How do you get a grip on a protein surface that water already suits so well? This site, on a PIN domain-containing protein from Acinetobacter, is crowded with aspartates and glutamates, with arginines and a few hydrophobic side chains scattered among them. An antibody that covers it pays for every charge it strips of water, and a charge that attracts one target residue can repel its neighbor.

The target sequence: MIITIDANILVAFFDDNAFDKGFIQFCKVNNVQQVIIPAPAMSEFLSRDSAERFQFIQSKKRIASIVSFDEKAAYITAGMAEDYYKNKLEIPKQKVKVDLQILGIAIANKSNFILTRDNDFKSYIDHLKLRIGIKTISDLQIIDDLFE

The starting antibody Fv: VH: QVQLQQSDAELVKPGASVKISCKASGYTFTDYNMHWAKQKPEQGLEWIGYINPKKGFTKYNEKFKGKATLTADKSSSTAYMQLNSLTSEDSAVYFCKRGTYIHWGQGTTLTVSS VL: DIQMTQSPASLSVSVGETVTITCRASENIYSELAWYQQKQGKSPQLLVYAATNLLDGVPSRFSGSGSGTQYSLKINSLQSEDFGSYYCQHLFDSPFTFGGGTRLEIK

H: and L: mark the antibody's heavy and light chains, and residues without a prefix belong to the target. Numbering runs sequentially along each chain and follows no antibody scheme. All structures and outcomes here are computed, not measured, so real binding may differ. Each candidate is one edit to the current lead, which at first is the starting Fv.

The first candidate is L:S94→H, and honestly, the prediction looks like a step backward. The serine sits in CDR-L3, just brushing D15 and R48. With histidine there, the antibody cannot be placed reliably on the target. A ring may be too bulky for this spot, but that is a guess.

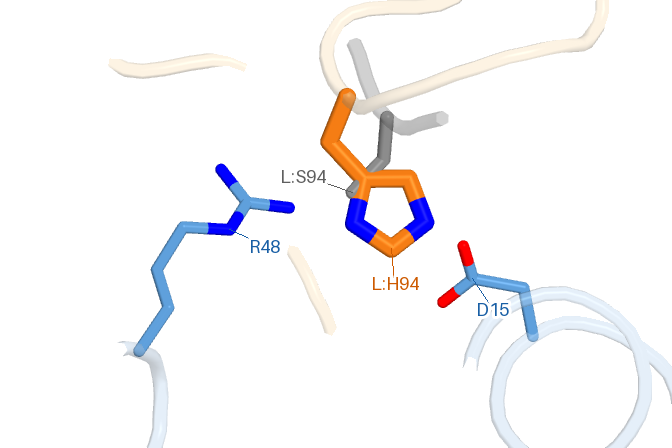
L:S94→H near D15 and R48, with the variant laid onto the earlier pose, the old side chain in gray, the new one in orange and target residues in blue. Each close-up shows one of several predicted models, with close polar atoms joined by dashes; the text counts only contacts that most of the models share.

Once H:Y50→P is made, the predicted interaction with the target is undermined. This CDR-H2 tyrosine lies against D15 and hydrogen bonds to it. The proline version has no trustworthy pose to inspect, but proline cannot donate a hydrogen bond to a carboxylate, and its constrained backbone may also distort the base of the loop.

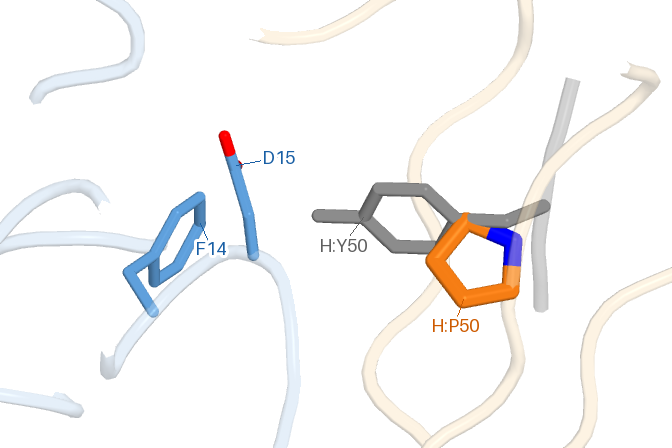
H:Y50→P, shown with F14 and D15.

After L:Y49→L, predicted binding deteriorates. The tyrosine is a framework residue that rests on the target's L146. Leucine against leucine is reasonable chemistry, yet the modelled complex becomes uncertain. Perhaps the position needs the reach or flat face of a ring as well as something hydrophobic.

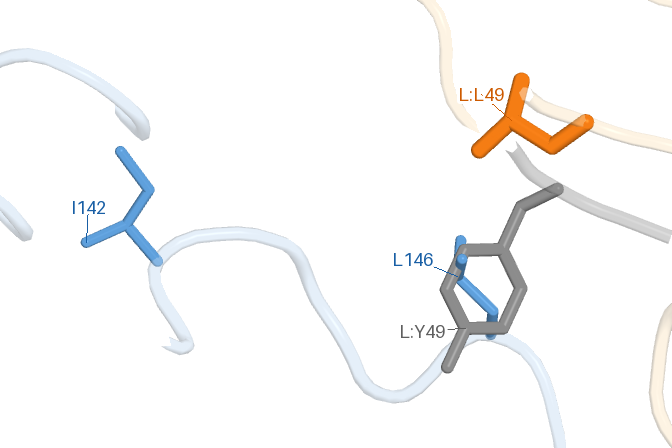
L:Y49→L, shown with I142 and L146.

In the presence of H:K55→F, modelled binding appears greatly enhanced. The CDR-H2 lysine only grazes S59, whereas phenylalanine settles against Q55 on a target helix. A ring plausibly covers that surface better than a flexible chain whose charged tip prefers water.

The effects spread, so the ring's own contact may be only part of the reason. H:Y32 now meets K21, L:A50 meets S138, and L:E32 forms a salt bridge with R117, while H:N52 loses its hydrogen bond to N17 and L:Y49 leaves L146. This candidate becomes the current lead.

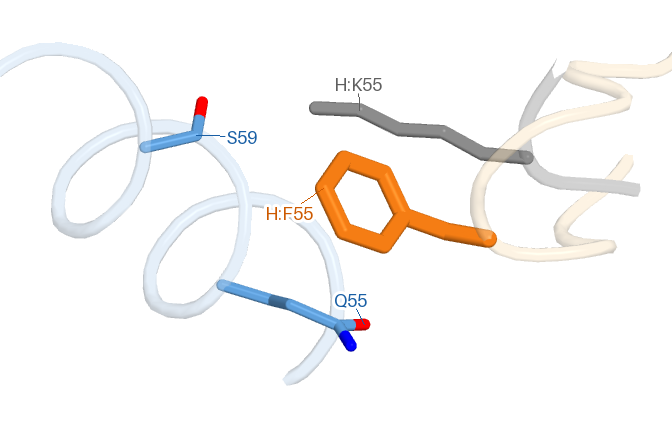
H:K55→F, shown with Q55 and S59.

Honestly, the H:F57→T mutant looks like a big step backward in the prediction. Also in CDR-H2, H:F57 presses against F14 and E52. With threonine, no dependable arrangement of the complex emerges. The likely cost is the contact between aromatic rings, which a short polar side chain cannot reproduce.

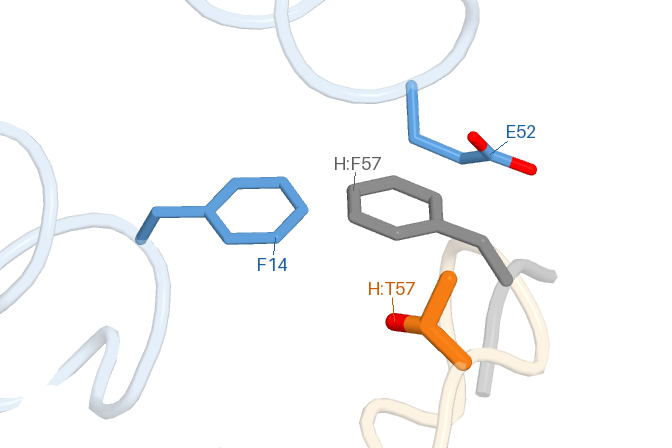
H:F57→T, shown with F14 and E52.

Once H:K54→D is made, the interaction is predicted to strengthen. The lysine has no consistent partner, and the aspartate comes just within reach of N17 and K21. Swapping a positive charge for a negative one near K21 probably makes this part of CDR-H2 more welcome.

Backbone hydrogen bonds also appear, from H:T30 to N17, H:D31 to A18 and H:Y101 to D145. In exchange, H:Y32 leaves K21, H:F55 leaves Q55 and L:A50 leaves S138. The current lead now carries H:K55→F + H:K54→D.

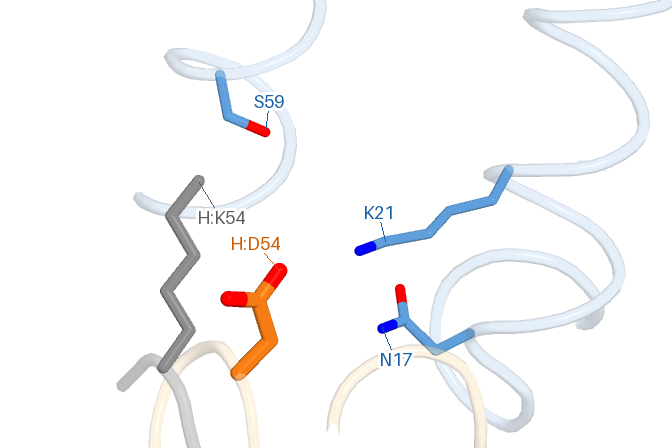
H:K54→D, shown with N17, K21 and S59.

Computed binding deteriorates sharply after H:Y101→I. In the current lead, this CDR-H3 tyrosine leans on L146 while its backbone hydrogen bonds to D145. Isoleucine contacts F147 instead. H:R98 also loses its salt bridges to D145 and E148, and H:T100 comes off I143. The branched side chain seems to upset how the whole loop meets the target's acidic C-terminal tail.

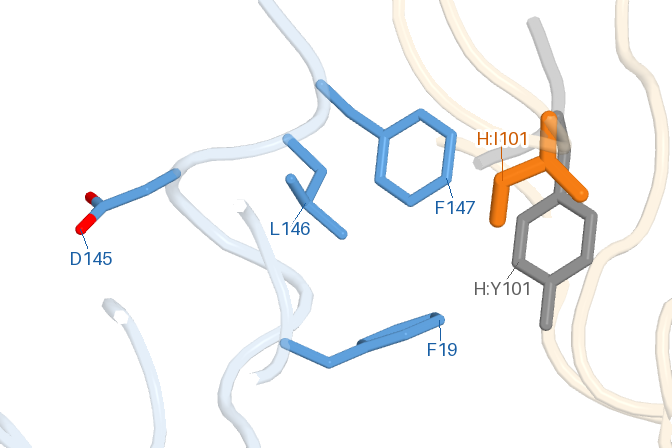
H:Y101→I, shown with F19, D145, L146 and F147.

With H:H103→Y present, predicted binding appears diminished. The CDR-H3 histidine hydrogen bonds to E148, while tyrosine only skims D145 and E148. The salt bridge from H:R98 to E148 goes too, as does the packing of H:T100 on I143 and H:Y101 on L146. Tyrosine can donate a hydrogen bond, but its longer frame probably puts the donor out of position.

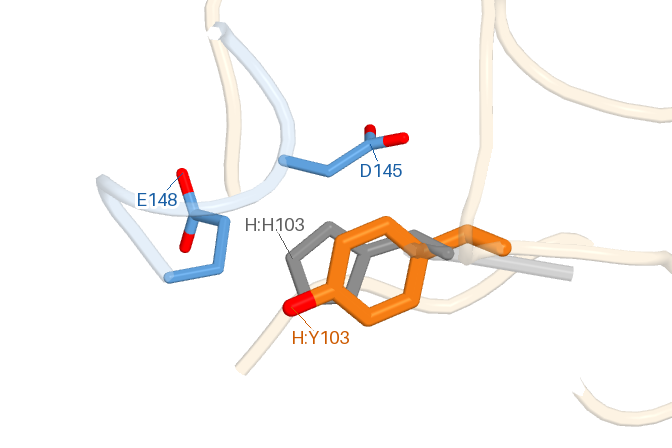
H:H103→Y, shown with D145 and E148.

The H:Y101→F mutant honestly looks like a major setback for predicted binding. Only a hydroxyl is removed, yet the ring trades L146 for F19 and I143, and the backbone hydrogen bond to D145 disappears. Next door, H:T100 loses its hold on I143 and D145. The hydroxyl has no evident hydrogen bond of its own to the target, so its role may be indirect: a polar tip could keep the ring from drifting toward more hydrophobic neighbors.

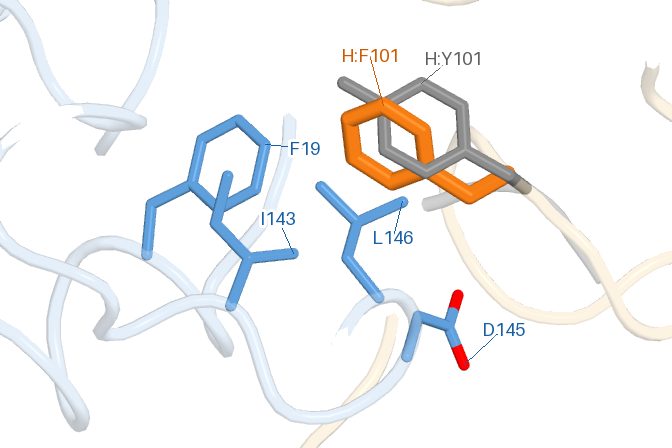
H:Y101→F, shown with F19, I143, D145 and L146.

Once L:Y30→W is made, the modelled interaction weakens. The CDR-L1 tyrosine lies across R117 and D118. Tryptophan instead covers D118, N119 and T136, with a backbone hydrogen bond to S138, and the antibody shifts on the target.

Across the interface, H:N33 gains hydrogen bonds to N17 and H:Y32 regains K21. But the backbone bonds of H:T30 to N17 and H:D31 to A18 break, and H:F57 leaves Q55. Making room for the larger ring apparently costs the heavy chain some of its fit.

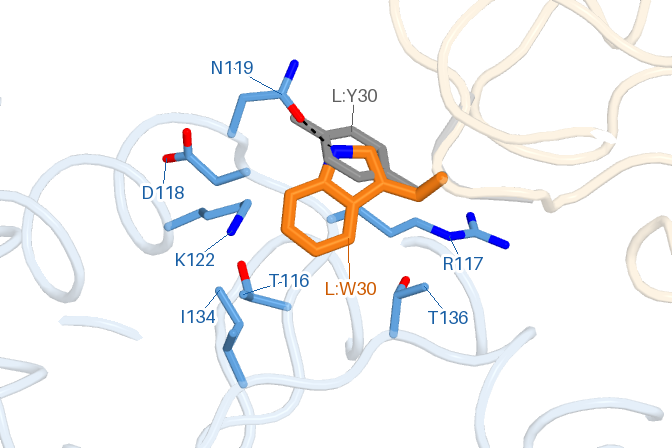
L:Y30→W, with the old binder laid onto the new pose, among target residues including R117, D118, N119 and T136.

Predicted binding falls steeply after H:N52→Y. This CDR-H2 asparagine makes only glancing contact with N17, and the tyrosine version leaves the antibody's placement unresolved. Light contact need not mean spare room, and a large ring may simply not fit here.

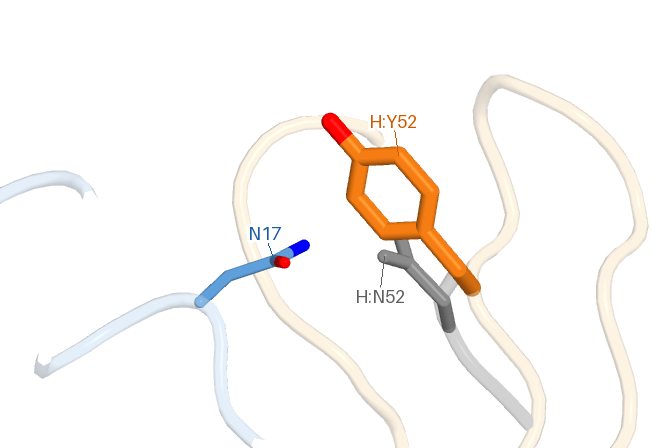
H:N52→Y, shown with N17.

In the presence of H:F57→R, computed binding appears greatly diminished. The phenylalanine now touches F14, E52 and Q55. Arginine still lies against F14 and E52 and hydrogen bonds to the F14 backbone, but it forms no salt bridge with E52. Farther off, H:T100 loses its contacts with D16, I143 and D145. Taken with the threonine result, this suggests that the patch prefers an aromatic ring, even with a glutamate beside it.

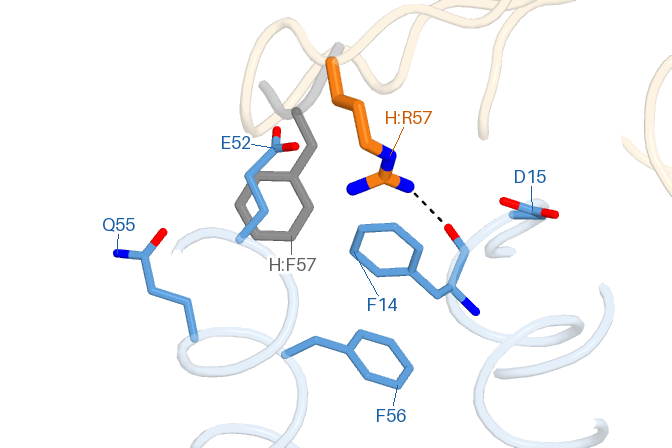
H:F57→R, shown with F14, D15, E52, Q55 and F56.

Honestly, the H:T100→K mutant looks like an improvement in the model. The CDR-H3 threonine nestles against F19 and I143, and hydrogen bonds to D145 and, through its backbone, to D16. Lysine gives those up to lie along D16 and form a salt bridge with it. That pairing seems to outweigh having the positive R117 close by.

Elsewhere, H:Y32 meets D145, H:N52 closes onto N17 and H:D54 hydrogen bonds to N17, although H:D31 stops packing against K21. The edit joins H:K55→F + H:K54→D in the current lead.

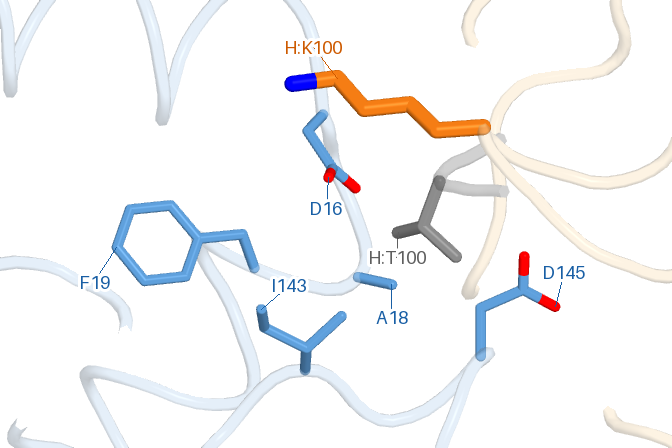
H:T100→K, shown with D16, A18, F19, I143 and D145.

Once H:N52→D is made, the interaction is expected to weaken. Where asparagine rests against N17, aspartate hydrogen bonds to it. New hydrogen bonds also link the H:T30 backbone to K21 and H:Y50 to the F14 backbone. However, H:D54 loses its own bond to N17, and H:F55 lifts off F56 and S59, where it sits in the current lead. Carboxylates at both H:52 and H:54 may repel each other and reshape the loop.

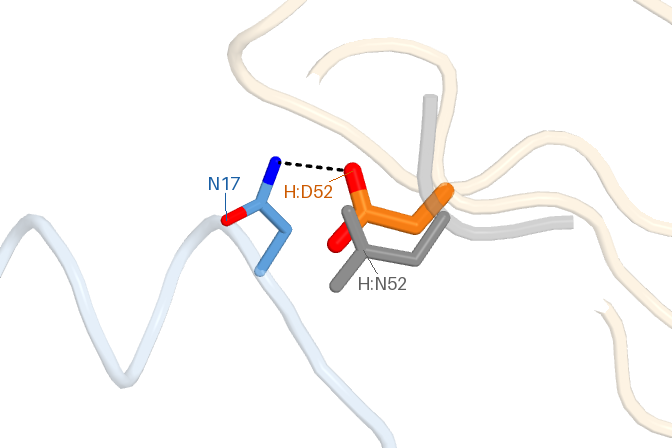
H:N52→D, shown with N17.

After H:R98→Y, modelled binding deteriorates badly. This CDR-H3 arginine forms salt bridges with D145 and E148, while tyrosine finds no lasting partner. H:I102 picks up F147, but H:Y32 leaves D145, H:D54 loses its bond to N17 and H:F55 leaves F56. The simplest reading is that the acidic tail needs a countercharge, which a neutral ring cannot supply.

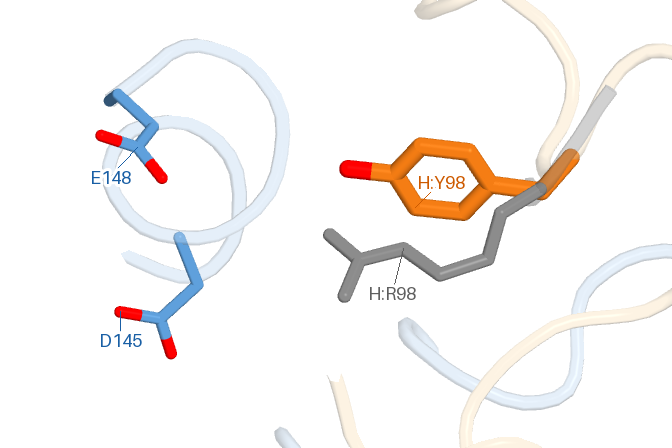
H:R98→Y, shown with D145 and E148.

In the presence of L:L55→G, predicted binding appears essentially unaffected. The CDR-L2 leucine hardly reaches L146, and glycine makes no persistent contact, while L:E32 gains a salt bridge to R117. The leucine side chain probably contributes little to the interface. The current lead stays as it is.

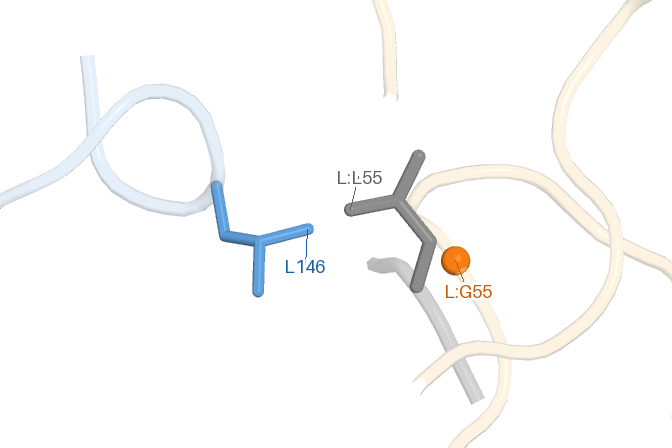
L:L55→G, shown with L146.

The best design overall is H:K54→D + H:K55→F + H:T100→K. It is predicted to bind far better than the starting Fv, and its interface is modelled with confidence.

Its sequence: VH: QVQLQQSDAELVKPGASVKISCKASGYTFTDYNMHWAKQKPEQGLEWIGYINPDFGFTKYNEKFKGKATLTADKSSSTAYMQLNSLTSEDSAVYFCKRGKYIHWGQGTTLTVSS VL: DIQMTQSPASLSVSVGETVTITCRASENIYSELAWYQQKQGKSPQLLVYAATNLLDGVPSRFSGSGSGTQYSLKINSLQSEDFGSYYCQHLFDSPFTFGGGTRLEIK

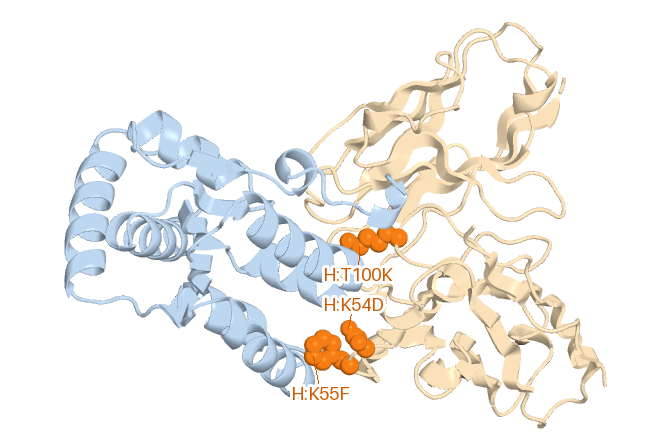
The whole final complex, with the target in pale blue, the binder in pale orange and the side chains that differ from the start as orange spheres.

So what does this target want? The predictions favor charges matched to their immediate neighbors. In CDR-H3, that means positive side chains, with H:R98 facing D145 and E148 and H:K100 facing D16. They also favor tyrosine at H:101 and histidine at H:103, which hold the acidic tail alongside H:I102. Near K21 the preferred sign flips, and both H:D31 and H:D54 form salt bridges with it in the final model.

In CDR-H2, the predictions favor aromatic rings against the target's helices: H:F55 on F56 and S59, and H:F57 on F14, E52, Q55 and F56. Around D15 they favor the hydroxyl-bearing H:Y50 and the small L:S94, both of which end up hydrogen bonded to it, and beside N17 a compact, neutral H:N52. On the light chain, tyrosine fares better than the alternatives tried at L:30, by D118, and at L:49, by L146.

The predictions disfavor extra bulk at H:52, H:103, L:30 and L:94, an acid at H:52, and the loss of the H:R98 charge or the H:Y50 and H:F57 rings. Even the conservative H:Y101→F is costly in the model. Above all, they favor edits that leave the wider interface well seated, because a new local contact can come at the price of others across the site.